Minibinder variants against YhjD

The binder covered a surface of YhjD, a protein from Bacillales, where a stretch of strand lies between an acidic loop and a largely polar helix. Exposed hydrophobic side chains sit there among charged ones. The binder was a helical miniprotein of 69 residues. All structures and shifts in binding described here were computed, and none was checked by experiment.

Target sequence: MPVLSEEMLDALEKLIYLPMVMTVLAKDRELFSKAGFKLPRPYLELLDQADRAVQQELKNVHQVIRSQGLKVVRGEGDELFTEYIFFHQGYEEHRRYLNVRLRNQVEEYLQLYLGKRGDANDKN

Starting binder sequence: MTLLQFQIAMERIANELYRRGLYTPQIRRMIAEAAAEAQRAYETLPKAEAERRIQEIYERFVRALREVL

The predicted pose of the binder on its target:
Amino acid sequence: MPVLSEEMLDALEKLIYLPMVMTVLAKDRELFSKAGFKLPRPYLELLDQADRAVQQELKNVHQVIRSQGLKVVRGEGDELFTEYIFFHQGYEEHRRYLNVRLRNQVEEYLQLYLGKRGDANDKN
Amino acid sequence: MTLLQFQIAMERIANELYRRGLYTPQIRRMIAEAAAEAQRAYETLPKAEAERRIQEIYERFVRALREVL
Repeated sequence: MPVLSEEMLDALEKLIYLPMVMTVLAKDRELFSKAGFKLPRPYLELLDQADRAVQQELKNVHQVIRSQGLKVVRGEGDELFTEYIFFHQGYEEHRRYLNVRLRNQVEEYLQLYLGKRGDANDKN
Repeated sequence: MTLLQFQIAMERIANELYRRGLYTPQIRRMIAEAAAEAQRAYETLPKAEAERRIQEIYERFVRALREVL
């Protein structure tokens, strides 16, 4: 079985994590907008900047995915693991990820993107 | 041993056992308990102490796994 390169695996795993990060950002943005903070705009702007950064990274990831003919599909899950199926070079590779690791990786990405200034589109 | 290293090692072990038809409910429970213990160490202890504890958890898990295989 051919081995996924580090670049291929990184791109495939980002296709798992980054959509989850976007979902969390959207849900948290809704909560922050309704929470009754005295000055909510700086918090909402941080969330919007993070969302833009994640969207830009997803664009980069999709470029790698297309150029290398990669695909990831979510398989079955249980309370401990979620299966993902990676397609590469005409092969399938099944990998089980701990659900707690998926959550921890999403939190790490969230921390990273909340600490980033958004891509050049934040002109305020 | 970092939490990430621990989790990847557990995933590798689970994938191998699943492929060999040895992924039993007992082993799933053993993995769940070890993973929860490692997560608690990560969340509650200073980094160096957490990593020492996680290494101990991993080593204990591997020994226990060998006894049931």

Each variant was made from, and compared with, the best design up to that point, called the working design.

1. For I31K with Q39R, both in the binder's second helix, predicted binding deteriorated sharply. Ile31 had rested against target Leu80 and Phe81, while Gln39 had touched target Val100 and hydrogen-bonded to Asn104. The variant could not be placed reliably on the target. A charge facing two hydrophobic side chains was a plausible cost, but neither change was tested alone.

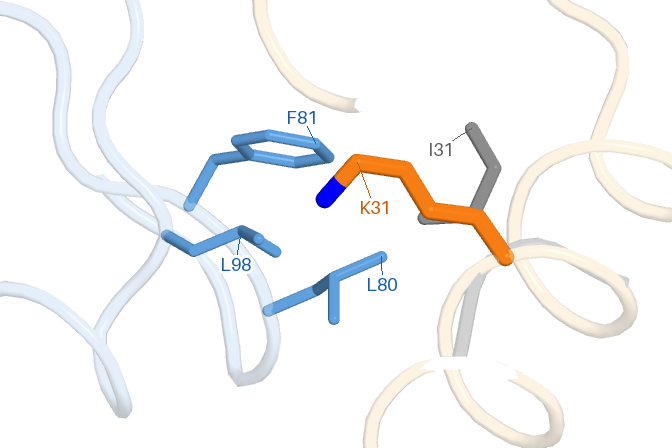
I31K overlaid on the earlier design's pose, with the old side chain in gray, the new one in orange and target Leu80, Phe81 and Leu98 in blue. These views use one predicted model apiece and draw its polar contacts as dashes; the text goes by what most predictions agree on, which may be fewer bonds.

2. The L4K change, early in the first helix, helped predicted binding. Leu4 had lain against target Arg101, whereas lysine formed a salt bridge with Glu108 on the same target helix. That pairing may have outweighed the loss of binder Gln39's contacts with target Val100 and Asn104. L4K was carried forward.

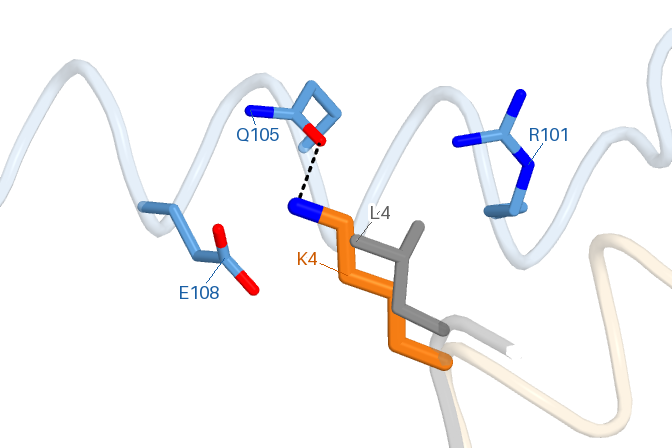
L4K with target Arg101, Gln105 and Glu108.

3. The modelled affinity conferred by N15Q, in the first helix, exceeded that of the working design. Asn15 had contacted Arg95 and Arg96 on the target strand, hydrogen-bonding to the Arg96 backbone. Glutamine lay against target His94 and Arg96 and still bonded to Arg96, while binder Glu11 gained contact with target Phe81 and Arg96. The extra methylene probably let the amide meet the strand more comfortably. N15Q joined the working design.

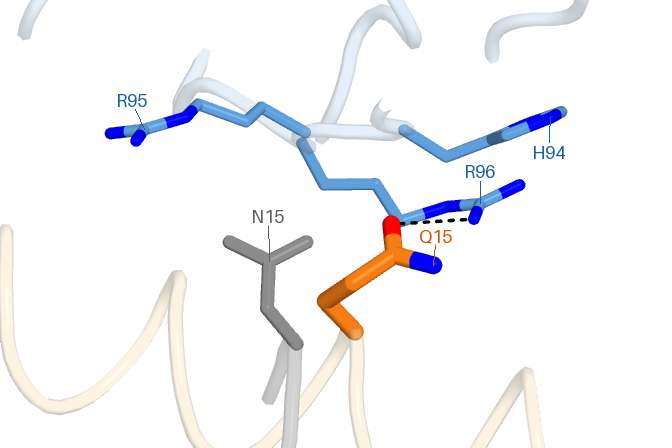
N15Q with target His94, Arg95 and Arg96.

4. The Q15Y variant was expected to bind more weakly than the working design. Tyrosine only grazed target Arg96, giving up glutamine's hydrogen bond and its contact with His94. The rigid ring apparently fitted the strand poorly, and the return of binder Gln39's contacts did not compensate.

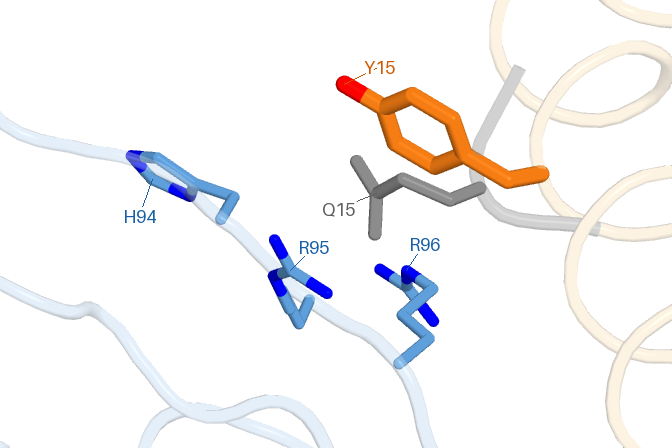
Q15Y with target His94, Arg95 and Arg96.

5. With Q7D and Q15A together, computed binding deteriorated. In the first helix, Asp7 met target Leu98 and Arg101 as Gln7 had, but Ala15 made no lasting contact. Losing the amide at position 15 seemed the likelier cause, although the aspartate could have contributed. A new contact between binder Met10 and target Leu98 did not make up the difference.

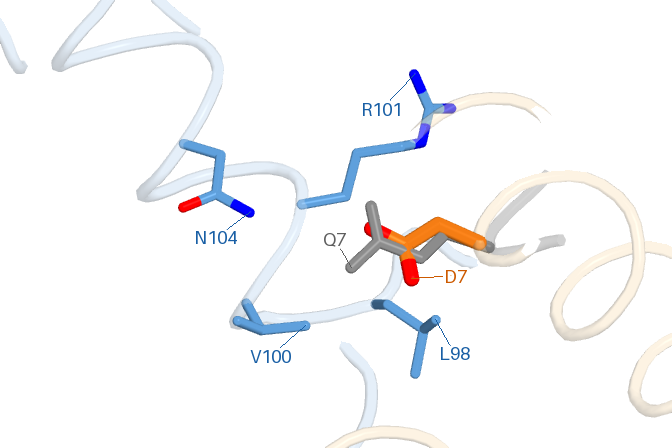
Q7D with target Leu98, Val100, Arg101 and Asn104.

6. The Q7H change was roughly neutral for predicted binding. Histidine lay against target Leu98 and Arg101 just as glutamine had, suggesting that either side chain could cover this patch. The working design kept Gln7.

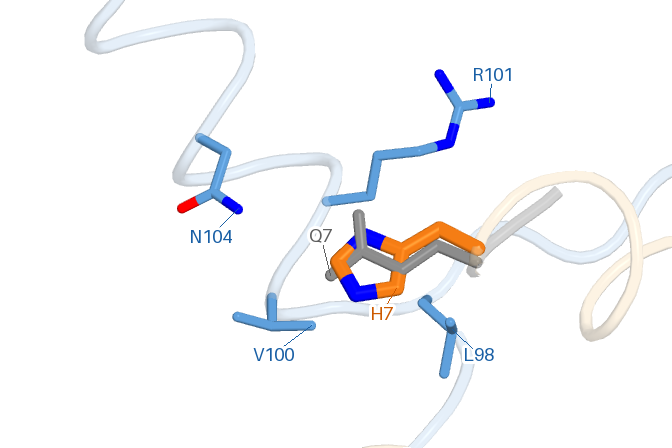
Q7H with target Leu98, Val100, Arg101 and Asn104.

7. The modelled affinity conferred by K4N with I8Y trailed that of the working design by a wide margin. In the working design's model, Lys4 sat near the like charge of target Arg101, and asparagine replaced this with a hydrogen bond. One helical turn along, Tyr8 leaned on the same arginine, as Ile8 had. These contacts did not explain the drop, and the two changes could not be separated.

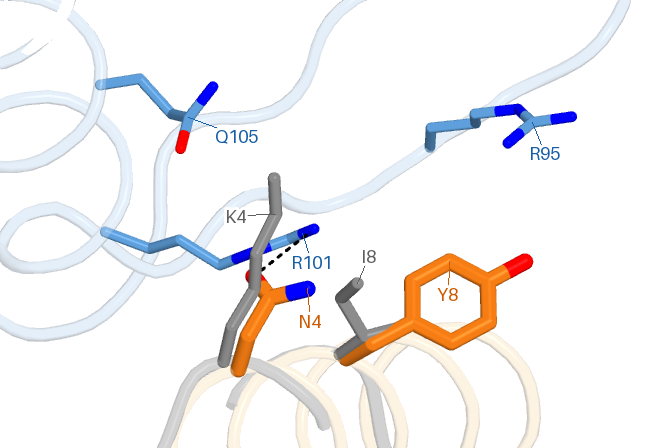
K4N and I8Y with target Arg95, Arg101 and Gln105.

8. The Q15M variant was predicted to show weaker binding than the working design. Methionine, similar to glutamine in length, preserved the contacts with target His94 and Arg96 but lost the hydrogen bond to Arg96. This suggested that filling the space was not enough and that the polar amide mattered.

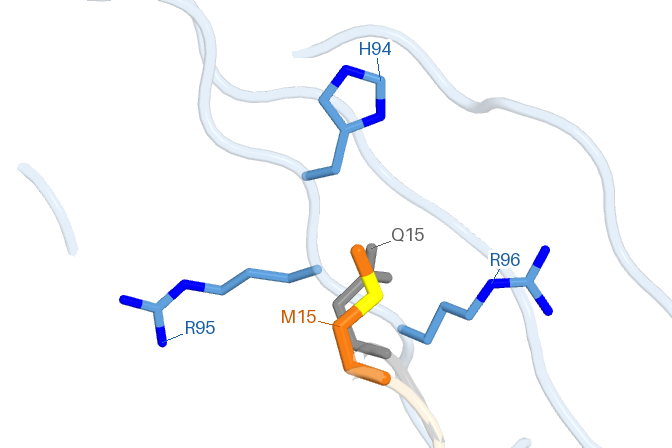
Q15M with target His94, Arg95 and Arg96.

9. For I8P with Q15K, computed binding deteriorated greatly. Pro8 kept little of isoleucine's contact with target Arg101. Lys15 hydrogen-bonded to the backbone of target His94 but gave up glutamine's contacts with Arg96, and binder Arg28 lost its salt bridge to target Asp78. Proline may have distorted the first helix, and lysine brought positive charge toward an already basic strand, so either could have been responsible.

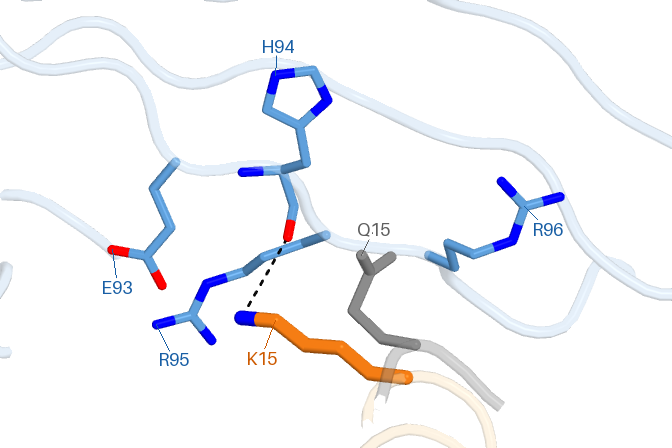
Q15K with target Glu93, His94, Arg95 and Arg96.

10. The E11Q change, midway along the first helix, hurt predicted binding badly. Glu11 had nestled among target Phe81, Arg96, Tyr97, Leu98 and Arg101, with a hydrogen bond to the Leu98 backbone and a salt bridge to Arg101. Glutamine retained the hydrogen bond and the contacts with Tyr97 and Leu98 but lost the rest. Since the two side chains are nearly the same shape, the negative charge was probably what counted.

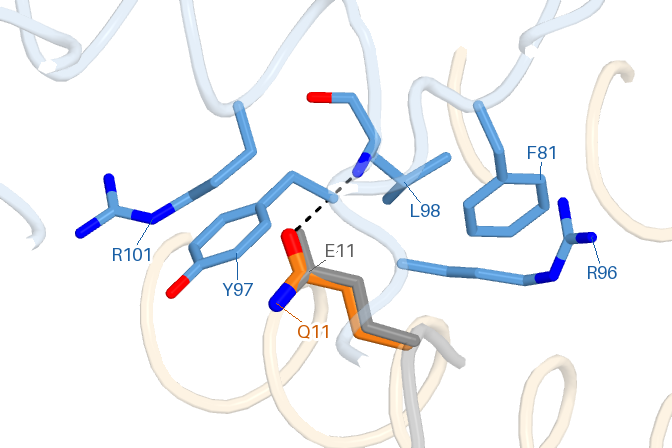
E11Q with target Phe81, Arg96, Tyr97, Leu98 and Arg101.

11. The modelled affinity conferred by Y18M with I31V exceeded that of the working design. Late in the first helix, Tyr18 had contacted target Arg96, whereas methionine reached both Arg96 and Phe81. Val31 preserved isoleucine's contacts with target Leu80 and Phe81. Binder Gln15 also gained hydrogen bonds to the target backbone at His94 and Arg96, and binder Lys4 gained one to target Gln105. Slimmer hydrophobic side chains may have let the binder settle better, though neither change could be credited alone. Both were carried forward.

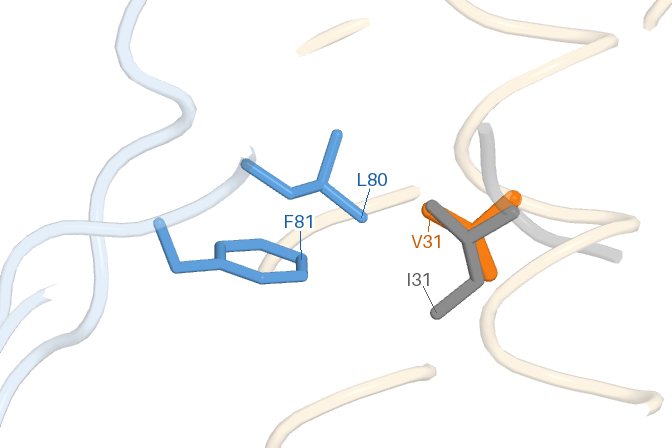
I31V with target Leu80 and Phe81.

12. The variant combining E11D and R28E was expected to bind far more weakly than the working design. Modelling gave no dependable arrangement for the complex. Aspartate kept Glu11's charge but may have been too short to reach both target Arg101 and the Leu98 backbone. In the second helix, Glu28 reversed a charge that had paired with target Asp78. The share of each change remained unknown.

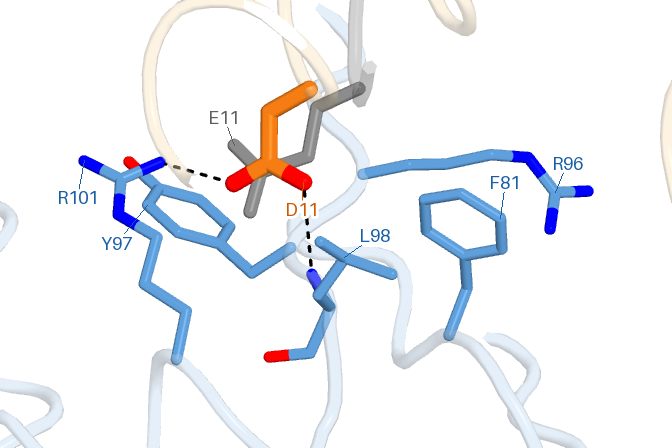
E11D with target Phe81, Arg96, Tyr97, Leu98 and Arg101.

13. With R28H, computed binding held about steady. Arginine's salt bridge to target Asp78 gave way to a hydrogen bond with Glu79 and contact with Leu80 in the same loop. One way of engaging the loop apparently substituted for the other. The working design kept Arg28.

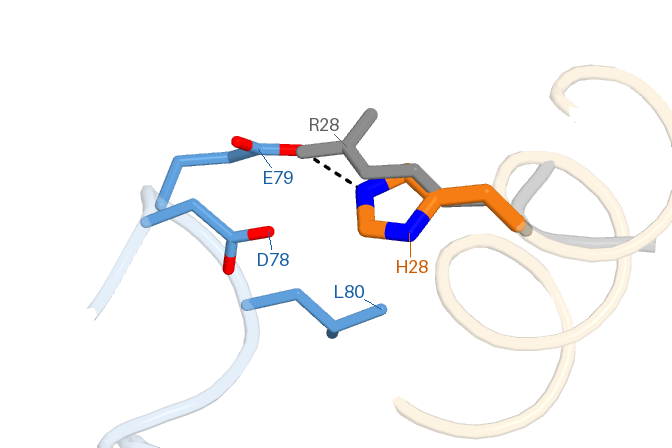
R28H with target Asp78, Glu79 and Leu80.

14. The E11R change hurt predicted binding severely. No trustworthy placement emerged, so the new contacts were unknown. A longer, positive side chain where glutamate had paired with target Arg101 would presumably both repel that arginine and crowd the site.

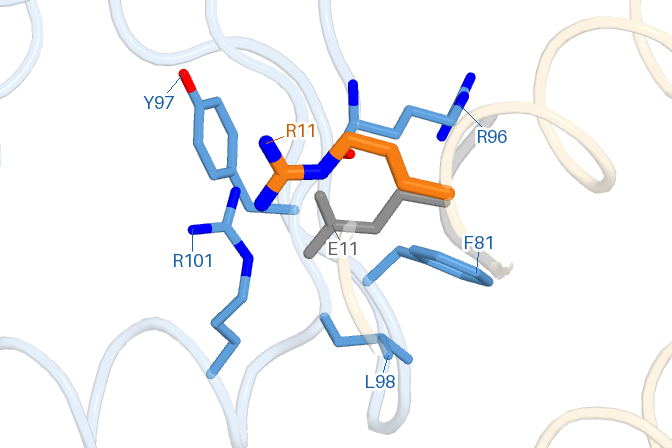
E11R overlaid on the earlier design's pose, with target Phe81, Arg96, Tyr97, Leu98 and Arg101.

15. The modelled affinity conferred by L3Q with E11V fell far below that of the working design. The binder's position was again uncertain. Leu3, near the start of the first helix, had only brushed target Asn104, whereas valine could supply neither Glu11's salt bridge nor its side-chain hydrogen bond. The single changes at position 11 made E11V the likelier cause, although L3Q was not tested separately.

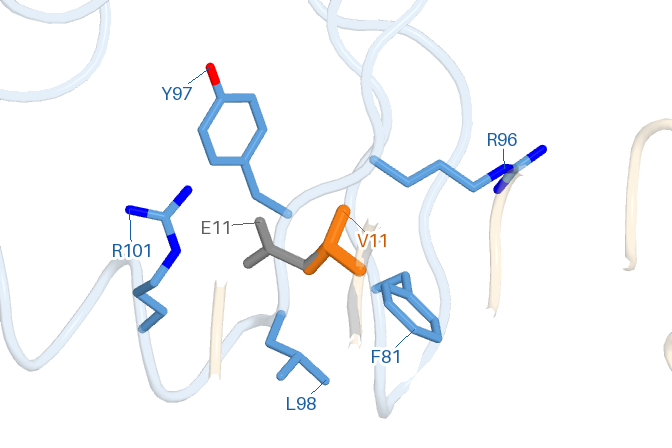
E11V overlaid on the earlier design's pose, with target Phe81, Arg96, Tyr97, Leu98 and Arg101.

16. The Y23E variant was predicted to bind about on par with the working design. Tyr23, in the loop between the first two helices, had made only glancing contact with target Leu80 and Phe81. Glutamate formed a salt bridge with target Arg96, but binder Arg28 came close to that same positive charge, and binder Met18 and Val31 both lost contact with target Phe81. The gains and losses seemed to cancel, and Tyr23 was kept.

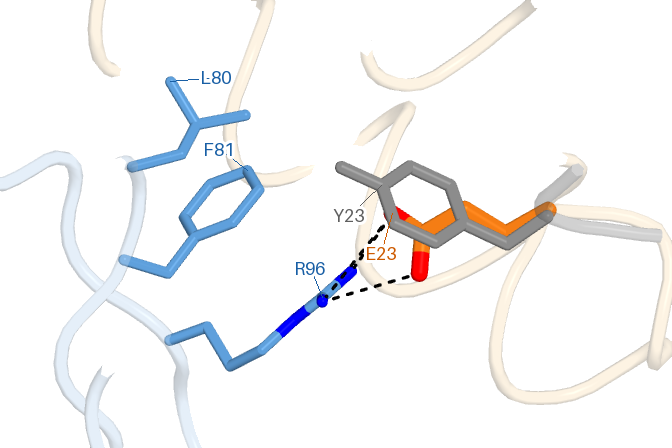
Y23E with target Leu80, Phe81 and Arg96.

The best design overall was variant 11, which carried L4K, N15Q, Y18M and I31V. Its predicted binding was far better than that of the starting design, and its interface was modelled with confidence.

Final binder sequence: MTLKQFQIAMERIAQELMRRGLYTPQIRRMVAEAAAEAQRAYETLPKAEAERRIQEIYERFVRALREVL

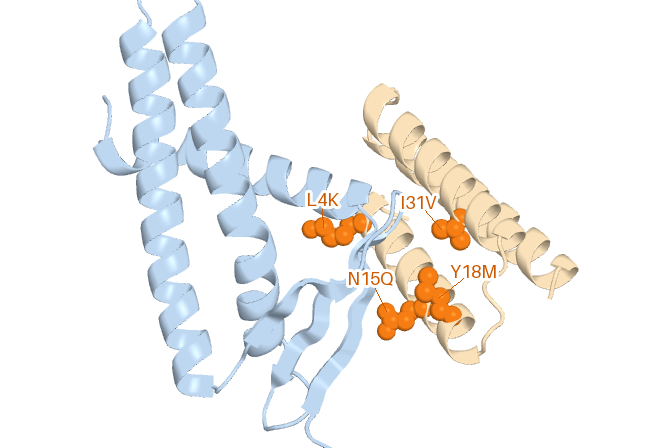
The whole final complex, with the target in pale blue, the binder in pale orange and the side chains that differ from the start as orange spheres.

Above all, the predictions favored glutamate at binder position 11, with the charge to pair with target Arg101 and the reach to bond to the Leu98 backbone. At position 15 they favored glutamine, whose amide bonded to the target strand, over asparagine, tyrosine or methionine. Lysine was preferred to leucine at position 4, within reach of target Gln105 and Glu108. Around target Leu80 and Phe81, the preference was for hydrophobic side chains of modest bulk, with binder Met18 and Val31 supported only as a pair.

Binder positions 7 and 28 tolerated histidine, and position 23 tolerated glutamate, without predicted gain. The clearest things to avoid were replacing Glu11 and removing the amide at position 15. On the less certain evidence of paired changes, the predictions also disfavored proline or tyrosine at position 8 and a charge at position 31, facing the target's hydrophobic patch.